Scientist: The target is an Hpt domain-containing protein from Zobellella: MTDWHNLQSRLPLLDRSRLAHLRQDLGVEVVKGLLTLFIEDIRQQRQEVAQAFADRDYVRLSHSCHSLKSVCGSYGVLRCQFLSEKLEAAGRREDSERVSAMTPVLLQGLEALLEEMANEVGGG

The starting minibinder is: MREKARRIAKRFRRLFRAVVENRDNLPEDEFKGILRFMHRQFKRYYEYFRENGYTELARELERMLEEIEELLQ

The predicted pose of the binder on its target:
């Protein structure tokens, strides 16, 4: 078993303490708006990663992972940030074995993140 | 479709204004991080609006993008 898979599984999907601080600092309605945009961005980038993977387009894959790493880092979304970073590097090296192993795990992580974020927006 | 686009642009303006109005409540790194995130999203919708003939709404987004860029300097 690889170190990256074990490490990602121990990282949080969503930092709820961070969200609580943002709500305190910006107000509930502003944070709801930011989360809505975040959800839309993550959904779009997840589709881009899946398509680039299906097309074996490692340049496109790396670009989408770079964008995901950035947006996840801005919100303290550590698991998906970590996975995006590792997959970006694998894509840049054209490491097809790592790309094939990591991509499904990132896509699953992003889907889980989207579900948790939707609960945060709906739960208010 | 035009009504949905109008709602999106209005939401973006409200959100951007609220973030700027609350900048004193945020560490500078977090404020700029949010601005960079908003810039990416607003630019994506700007391109979509422009490509689909929503010229007036695209201009609204362009002005917000310029404001964000100025704040990030």
């Amino acid at each position: 078993m690889t170190d990256w898979h074990n490490l990602q599984s121990r990282l949080p999907l969503l930092d709820r303490s961070r969200l609580a601080h943002l709500r305190q600092d910006l107000g509930v309605e502003v944070v709801k708006g930011l989360l809505t945009l975040f959800i839309e961005d993550i959904r779009q980038q997840r589709q881009e990663v899946a398509q680039a993977f299906a097309d074996r387009d490692y340049v496109r894959l790396s670009h989408s992972c770079h964008s995901l790493k950035s947006v996840c880092g801005s919100y303290g979304v550590l698991r998906c940030q970590f996975l995006s970073e590792k997959l970006e590097a694998a894509g840049r090296r054209e490491d097809s074995e790592r790309v094939s192993a990591m991509t499904p795990v990132l896509l699953q992580g992003l889907e889980a993140l989207l579900e948790e974020m939707a609960n945060e927006v709906g739960g208010g | 479709m035009r009504e949905k686009a109008r709602r999106i642009a209005k939401r973006f303006r409200r959100l951007f204004r609220a973030v700027v109005e609350n900048r004193d409540n945020l560490p500078e790194d977090e404020f700029k991080g949010i601005l960079r995130f908003m810039h990416r999203q607003f630019k994506r919708y700007y391109e979509y609006f422009r490509e689909n003939g929503y010229t007036e709404l695209a201009r609204e987004l362009e002005r917000m993008l310029e404001e964000i860029e100025e704040l990030l300097q």

Colleague: All the structures and binding effects we discuss are computed predictions, not measurements.

Scientist: The first candidate makes four binder swaps: R11→D and N22→Q in helix 1, G33→A and Q41→H in helix 2. R11 has no steady target contact, N22 rests on target L26, G33 grazes target S74, and Q41 hydrogen-bonds to target D41. Are they tolerated without loss of affinity?

Colleague: No, predicted affinity falls, and no reliable bound arrangement emerges. Disturbing the bond to target D41 may contribute, but no swap can be singled out. The starting design remains the parent sequence, the best so far, on which each candidate is built.

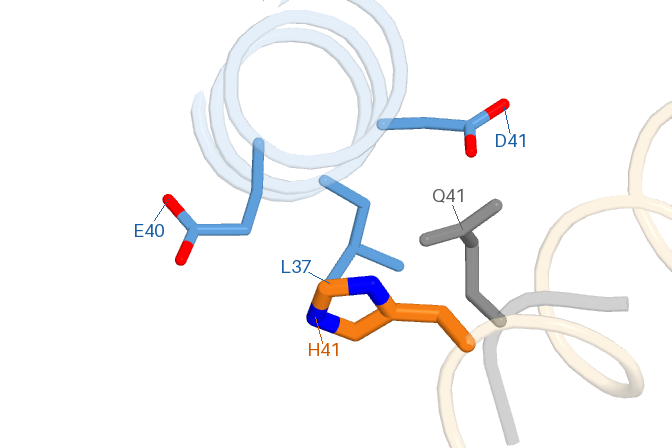
Binder Q41→H near target L37, E40 and D41, with the old side chain gray, the new one orange and target residues blue. In every panel, a dashed line is a polar contact in that particular model; the text counts only contacts that most of the models share.

Scientist: Binder L15, in helix 1, lies against target V30, G33, L34 and L37. Does L15→V bind more poorly than the parent sequence?

Colleague: Yes, it is predicted to, and its placement becomes uncertain. Valine is shorter and less suited to a helix, so it probably covers this nonpolar patch less well.

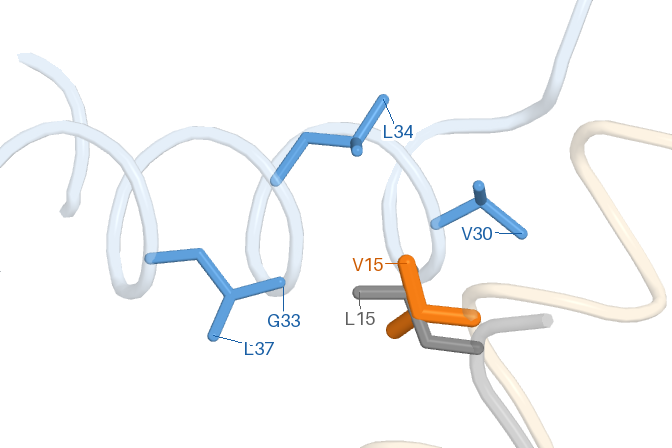
Binder L15→V with target V30, G33, L34 and L37.

Scientist: Take L26→F in the loop, with E30→D, I34→Y and Y45→F in helix 2. Binder L26 touches the target's own L26, E30 sits near the like-charged target D25, I34 meets target L34, and Y45 hydrogen-bonds to target E40. Does this set gain affinity?

Colleague: No, modelled affinity drops sharply, with no dependable pose. Two new rings might crowd the interface, and phenylalanine lacks tyrosine's bonding hydroxyl, but these effects cannot be separated.

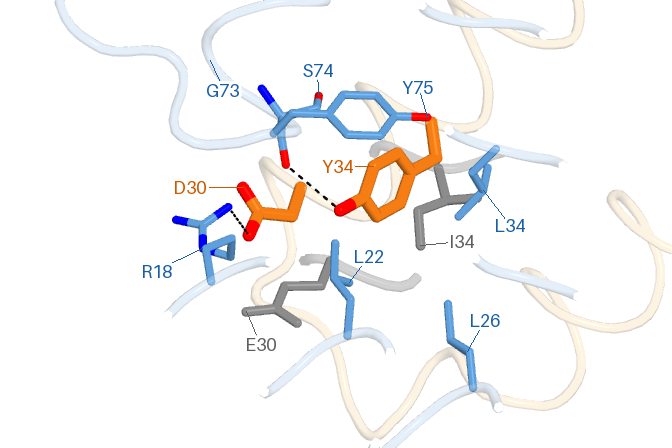
Binder I34→Y and E30→D with target R18, L22, L26, L34, S74 and Y75.

Scientist: Binder N25, at the end of helix 1, touches target D25 and hydrogen-bonds to its backbone. Is N25→K tolerated?

Colleague: Yes, and predicted affinity even improves, so K25 enters the parent sequence. Lysine makes the same contacts, which leaves the gain unexplained, though a positive charge plausibly suits the acidic target D25.

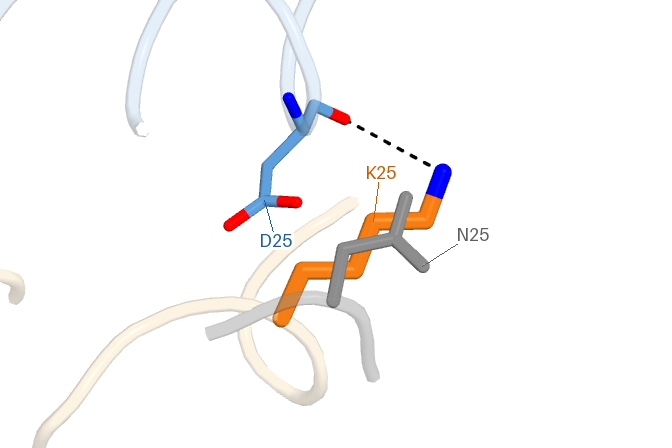
Binder N25→K beside target D25.

Scientist: Binder L15 now contacts target G33, L34 and L37. Is L15→R a weaker binder than the parent sequence?

Colleague: Yes, far weaker in the prediction, and it cannot be placed with confidence. Burying a charge against this nonpolar surface would likely be costly, since arginine must shed water without gaining a partner.

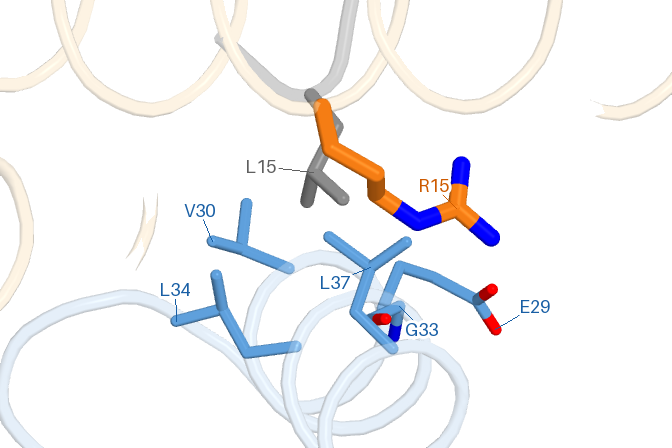
Binder L15→R with target E29, V30, G33, L34 and L37.

Scientist: Does L15→F, replacing the same leucine on the same patch, raise affinity?

Colleague: No, it reduces computed affinity. The ring still reaches target G33, L34 and L37, but binder V19 loses touch with target L34. The extra bulk may hold its neighbour away, suggesting that shape matters here as well as hydrophobicity.

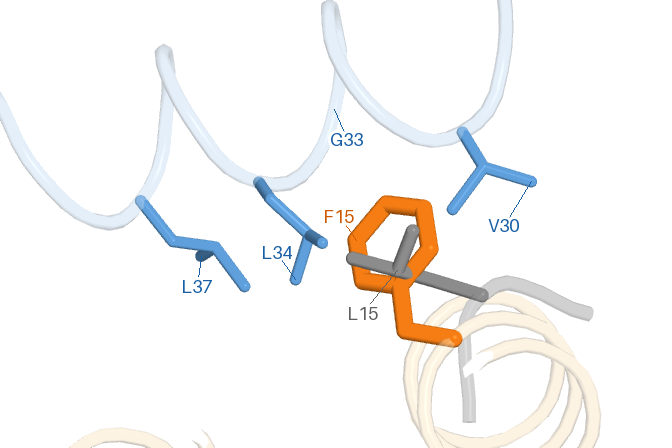
Binder L15→F with target V30, G33, L34 and L37.

Scientist: Binder E30, in helix 2, only brushes target R18, L22 and S74. Can it take E30→K without losing affinity?

Colleague: No, the predicted loss is large, and there is no trustworthy pose to inspect. A likely cause is repulsion between the new lysine and target R18, where glutamate offers an opposite charge.

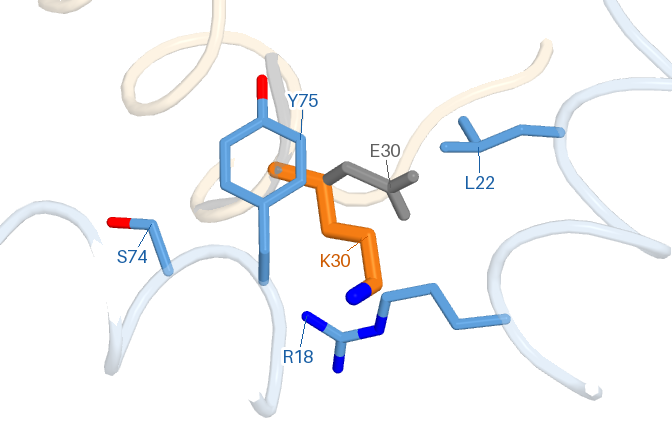
Binder E30→K, laid onto the earlier design's pose, with target R18, L22, S74 and Y75.

Scientist: Binder M38, also in helix 2, makes only glancing contact with target L34 and L37. Does M38→L weaken binding?

Colleague: No, it is expected to bind more strongly, and it is carried forward. Leucine settles against target L34, and binder Y45 regains its hydrogen bond to target E40. Some contacts go: V19 with target L34, F37 with target D41, and K25's bond to the target backbone. The less flexible leucine may fit this nonpolar spot well enough to outweigh them.

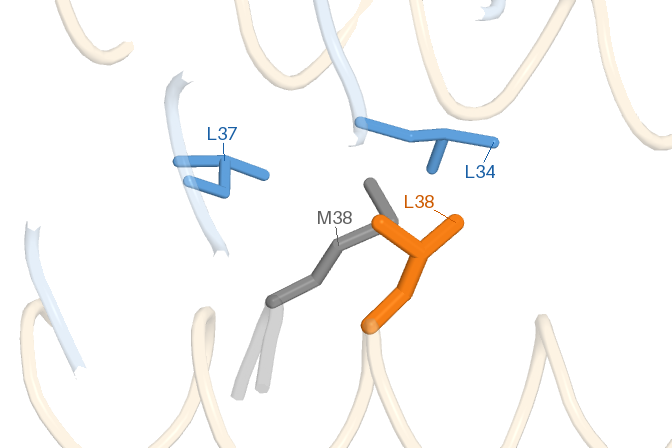
Binder M38→L with target L34 and L37.

Scientist: Its neighbour F37 lies against target L34, L37, F38, V71 and Y75. Is F37→G a gain-of-affinity swap?

Colleague: Yes, predicted affinity improves greatly, and G37 joins the parent sequence. Glycine merely skims target D41 and V71, and binder L26 leaves target L26. However, V19 recovers target L34, while E30 meets target R18 and bonds through its backbone to target S74. Despite its many contacts, the ring may have been keeping helix 2 from seating well.

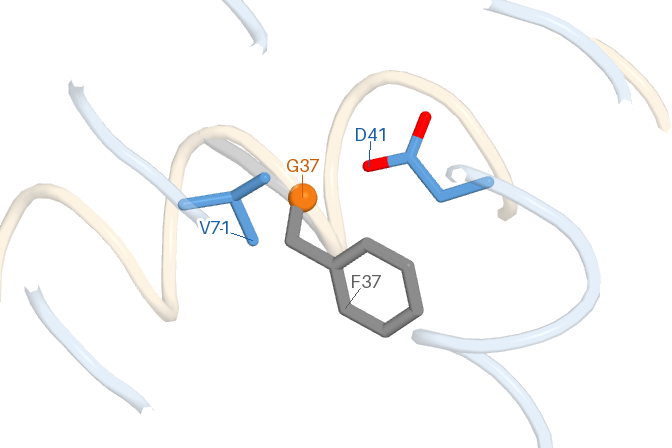
Binder F37→G, with the old binder laid onto the new pose, near target D41 and V71.

Scientist: Binder I34, in helix 2, now touches target L34 and Y75, and its backbone hydrogen-bonds to target S74. Is I34→Y tolerated on its own?

Colleague: No, modelled affinity is lower. Tyrosine contacts target L22, S74 and Y75 and bonds to the S74 backbone, while binder L15 picks up target L37. But position 34 gives up target L34, so isoleucine probably fits that hydrophobic site better.

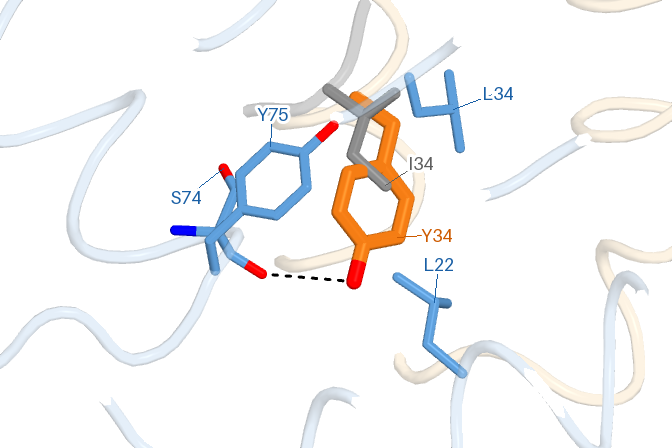
Binder I34→Y with target L22, L34, S74 and Y75.

Scientist: Consider F12→N and L15→K in helix 1, with R36→S and R44→E in helix 2. F12 rests on target L37, L15 on target V30 and G33, and R44 on target Q44, while R36 hydrogen-bonds to target S70. Does this candidate bind more poorly?

Colleague: Yes, much more poorly by prediction. N12, S36 and E44 hardly reach the old partners, and K15 lies against target G33, L34 and L37. A charge on that patch recalls L15→R, though any of the four swaps could contribute.

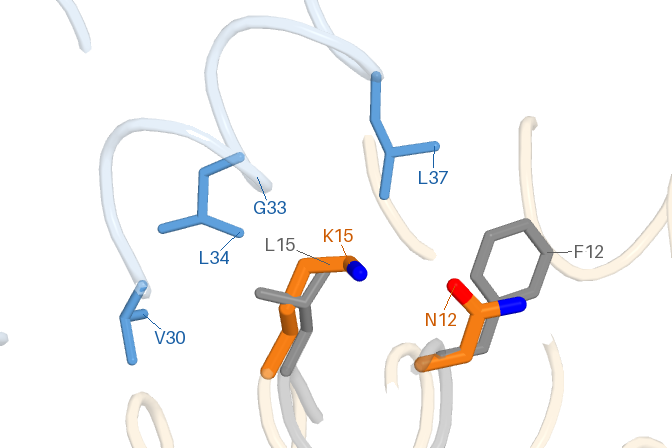
Binder L15→K and F12→N with target V30, G33, L34 and L37.

Scientist: This candidate combines F12→N with V19→A, R36→F and Y45→W. F12 and R36 start as just described, V19 in helix 1 touches target L34, and Y45 bonds to target E40. Does affinity rise?

Colleague: No, computed affinity declines. F36 lies on target S67 and S70, and L15 gains target L37, but N12 only grazes that residue, and A19 and W45 have no steady partner. Binder E30 and I34 also lose packing against target S74 and Y75, respectively. Thinner hydrophobic coverage is one possible cause.

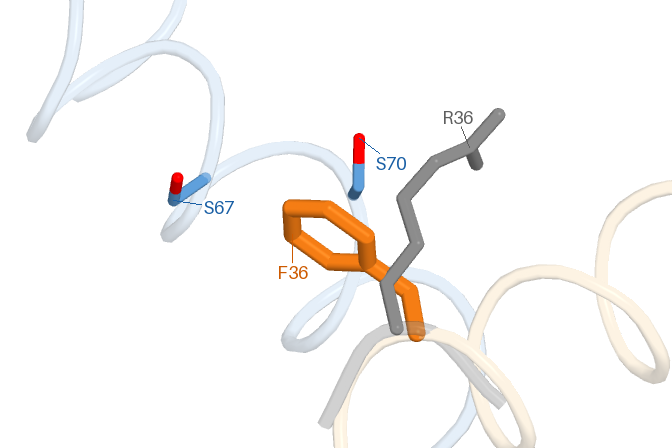
Binder R36→F with target S67 and S70.

Scientist: Is R36→Y alone tolerated, given the arginine's hydrogen bond to target S70?

Colleague: Yes, with predicted affinity about unchanged, so the parent sequence keeps arginine. Tyrosine bonds to target S67 and rests against both serines, apparently trading one polar contact for a comparable one.

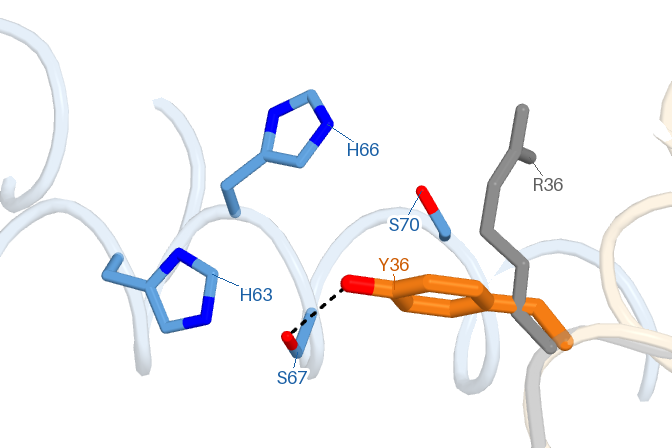
Binder R36→Y with target H63, H66, S67 and S70.

Scientist: Y45→E replaces the helix 2 tyrosine that hydrogen-bonds to target E40. Is binding poorer?

Colleague: No, modelled binding is comparable, and the swap is not adopted. Glutamate makes no steady target contact, while binder L15 gains target L37. The tyrosine's bond seems dispensable.

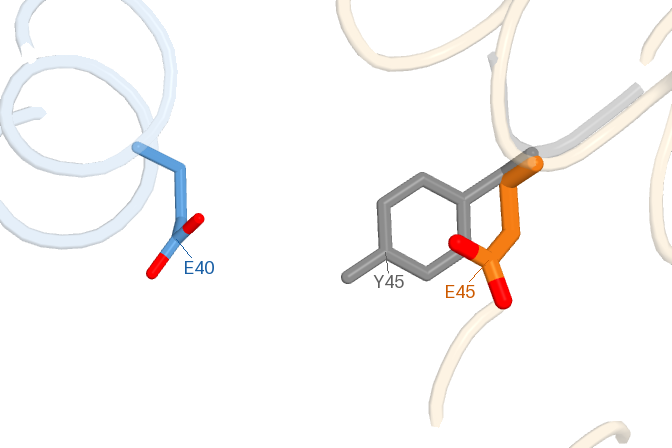
Binder Y45→E near target E40.

Scientist: Binder G33, in helix 2, lightly touches target S70, V71 and S74. Does G33→M improve affinity?

Colleague: No, it cuts predicted affinity severely. Methionine contacts target S74 and forms a backbone hydrogen bond to it, binder L26 regains target L26, and R44 forms a salt bridge with target E40. Yet binder E30 and I34 both lose their backbone bonds to target S74. The added side chain probably wedges the helix out of position.

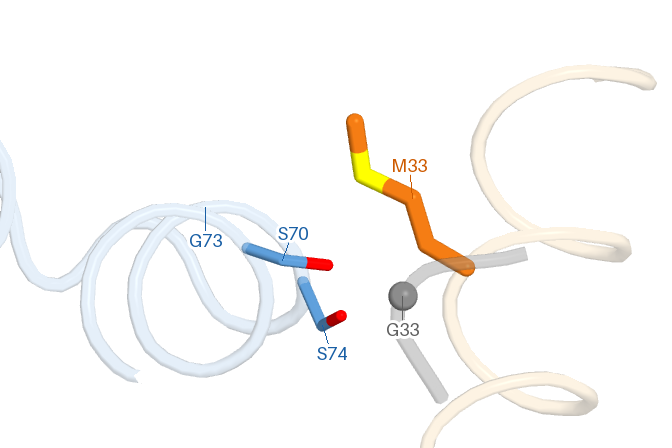
Binder G33→M with target S70, G73 and S74.

Scientist: I34→V shortens the binder residue that touches target L34 and Y75 and bonds to target S74. Is affinity preserved?

Colleague: No, the computed loss is large. Valine keeps only target L34, and binder E30 also loses its packing and backbone bond with target S74. Together with the tyrosine result, this suggests that isoleucine's particular size helps seat the whole segment.

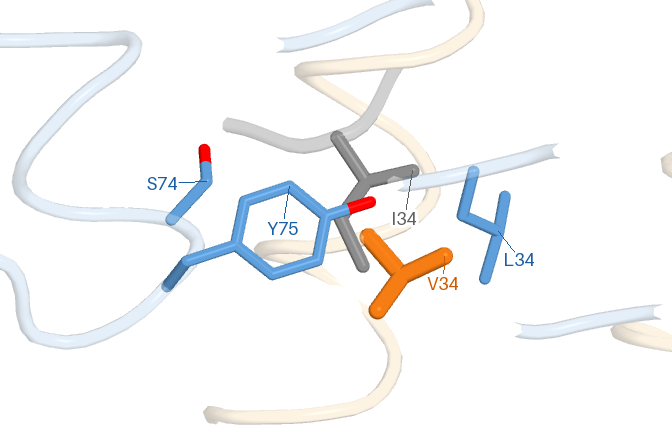
Binder I34→V with target L34, S74 and Y75.

Scientist: Back at binder G33, which skims target S70, V71 and S74, does G33→H bind less well than the parent sequence?

Colleague: Yes, far less well in the prediction. Histidine touches target S70, G73 and S74 and hydrogen-bonds with both serines, while binder L15 and L26 gain contacts. But E30 loses its hold on target S74, and I34 leaves target Y75. As with methionine, the new contacts seem to come at the neighbours' expense.

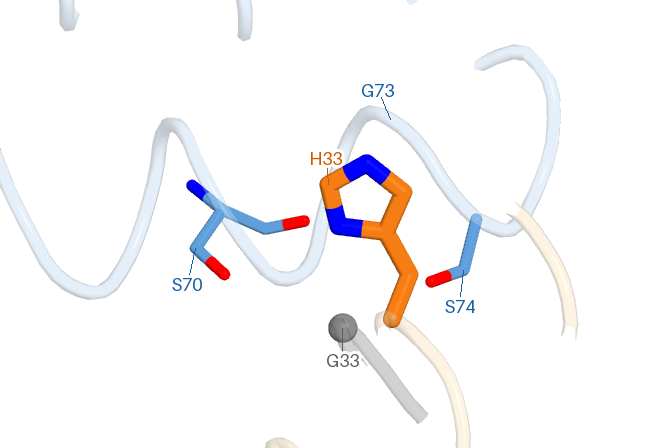
Binder G33→H with target S70, G73 and S74.

Scientist: Binder L61, in helix 3, has no steady contact with the target. Does L61→A bring a gain?

Colleague: No, expected affinity decreases. Alanine makes no steady contact either, though binder E30 loses packing against target S74. The contacts explain little, but leucine may support the fold behind the binding helices.

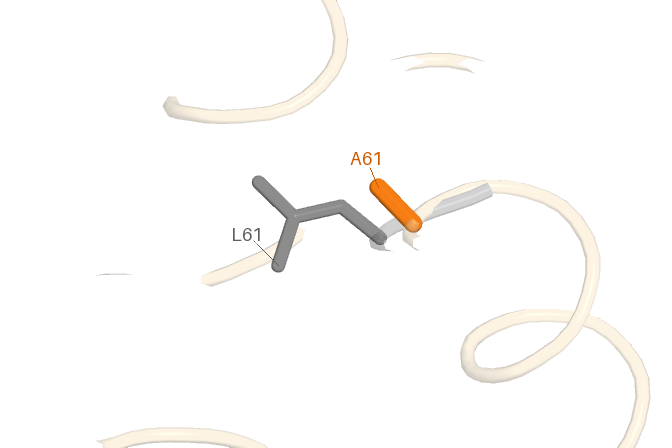
Binder L61→A, with no target residue close enough to draw.

Scientist: Now take E30→D, Q41→V and N52→Q in helix 2, with L65→M in helix 3. E30 lies against target R18 and S74, with a salt bridge to the first and a backbone bond to the second. Q41 touches target L37 and D41 and bonds to target Q44, while N52 and L65 lack steady target contacts. Is the set tolerated?

Colleague: Yes, and predicted affinity even improves, so all four are kept. D30 retains the salt bridge and backbone bond, V41 keeps the packing without the hydrogen bond, and Q52 and M65 stay off the interface. L15 gains packing on target L37 and Y45 on target E40, while R40 loses packing on target D41. Shorter side chains at 30 and 41 may fit more snugly, but no single swap can be credited.

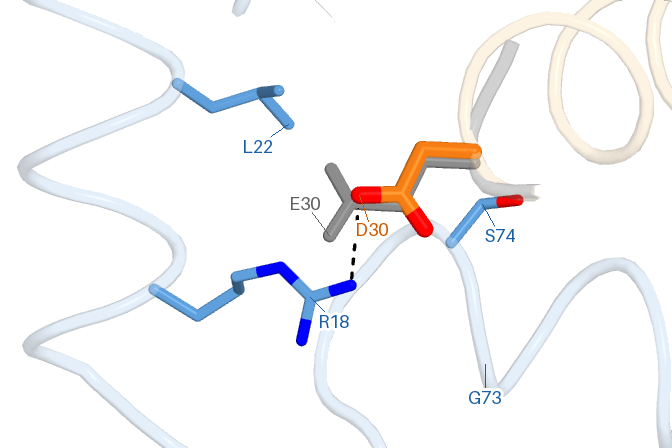
Binder E30→D with target R18, L22, G73 and S74.

Scientist: Which design is best overall?

Colleague: The one carrying N25→K, E30→D, F37→G, M38→L, Q41→V, N52→Q and L65→M, predicted to bind far better than the start: MREKARRIAKRFRRLFRAVVENRDKLPEDDFKGILRGLHRVFKRYYEYFREQGYTELARELERMMEEIEELLQ

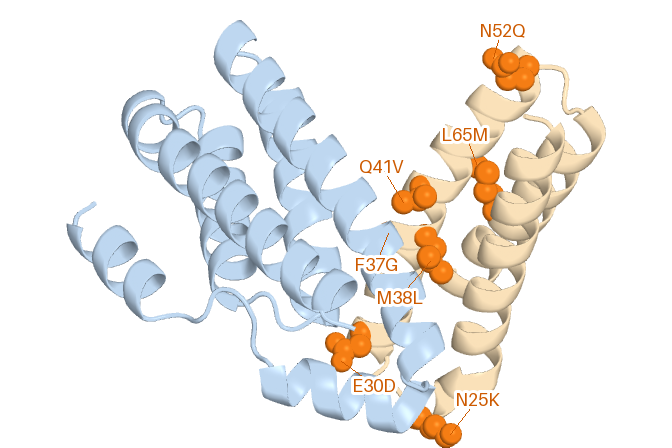
The final complex, with the target pale blue, the binder pale orange and side chains that differ from the start as orange spheres.

Scientist: What does this target want from a binder?

Colleague: The predictions favor nonpolar coverage of target V30, G33, L34 and L37, supplied by binder F12, L15, A18, V19, L38 and V41. Fit matters: leucine does best of the residues tried at 15, and isoleucine at 34, where it spans target L34 and Y75. They also favor glycine at binder 33 and 37, which seems to let the backbone at 30 and 34 bond to target S74.

Around that core, they favor complementary charges: an acid at binder 30 facing target R18, and lysine at 25 beside target D25. Binder R40 and R44 pair with target D41 and E40 in the final model, though neither is tested alone, while positions 36 and 45 allow some variation. The predictions argue against a positive charge at 15 or 30, bulk at 33 or 37, and trimming binder L61, even though it lies off the interface.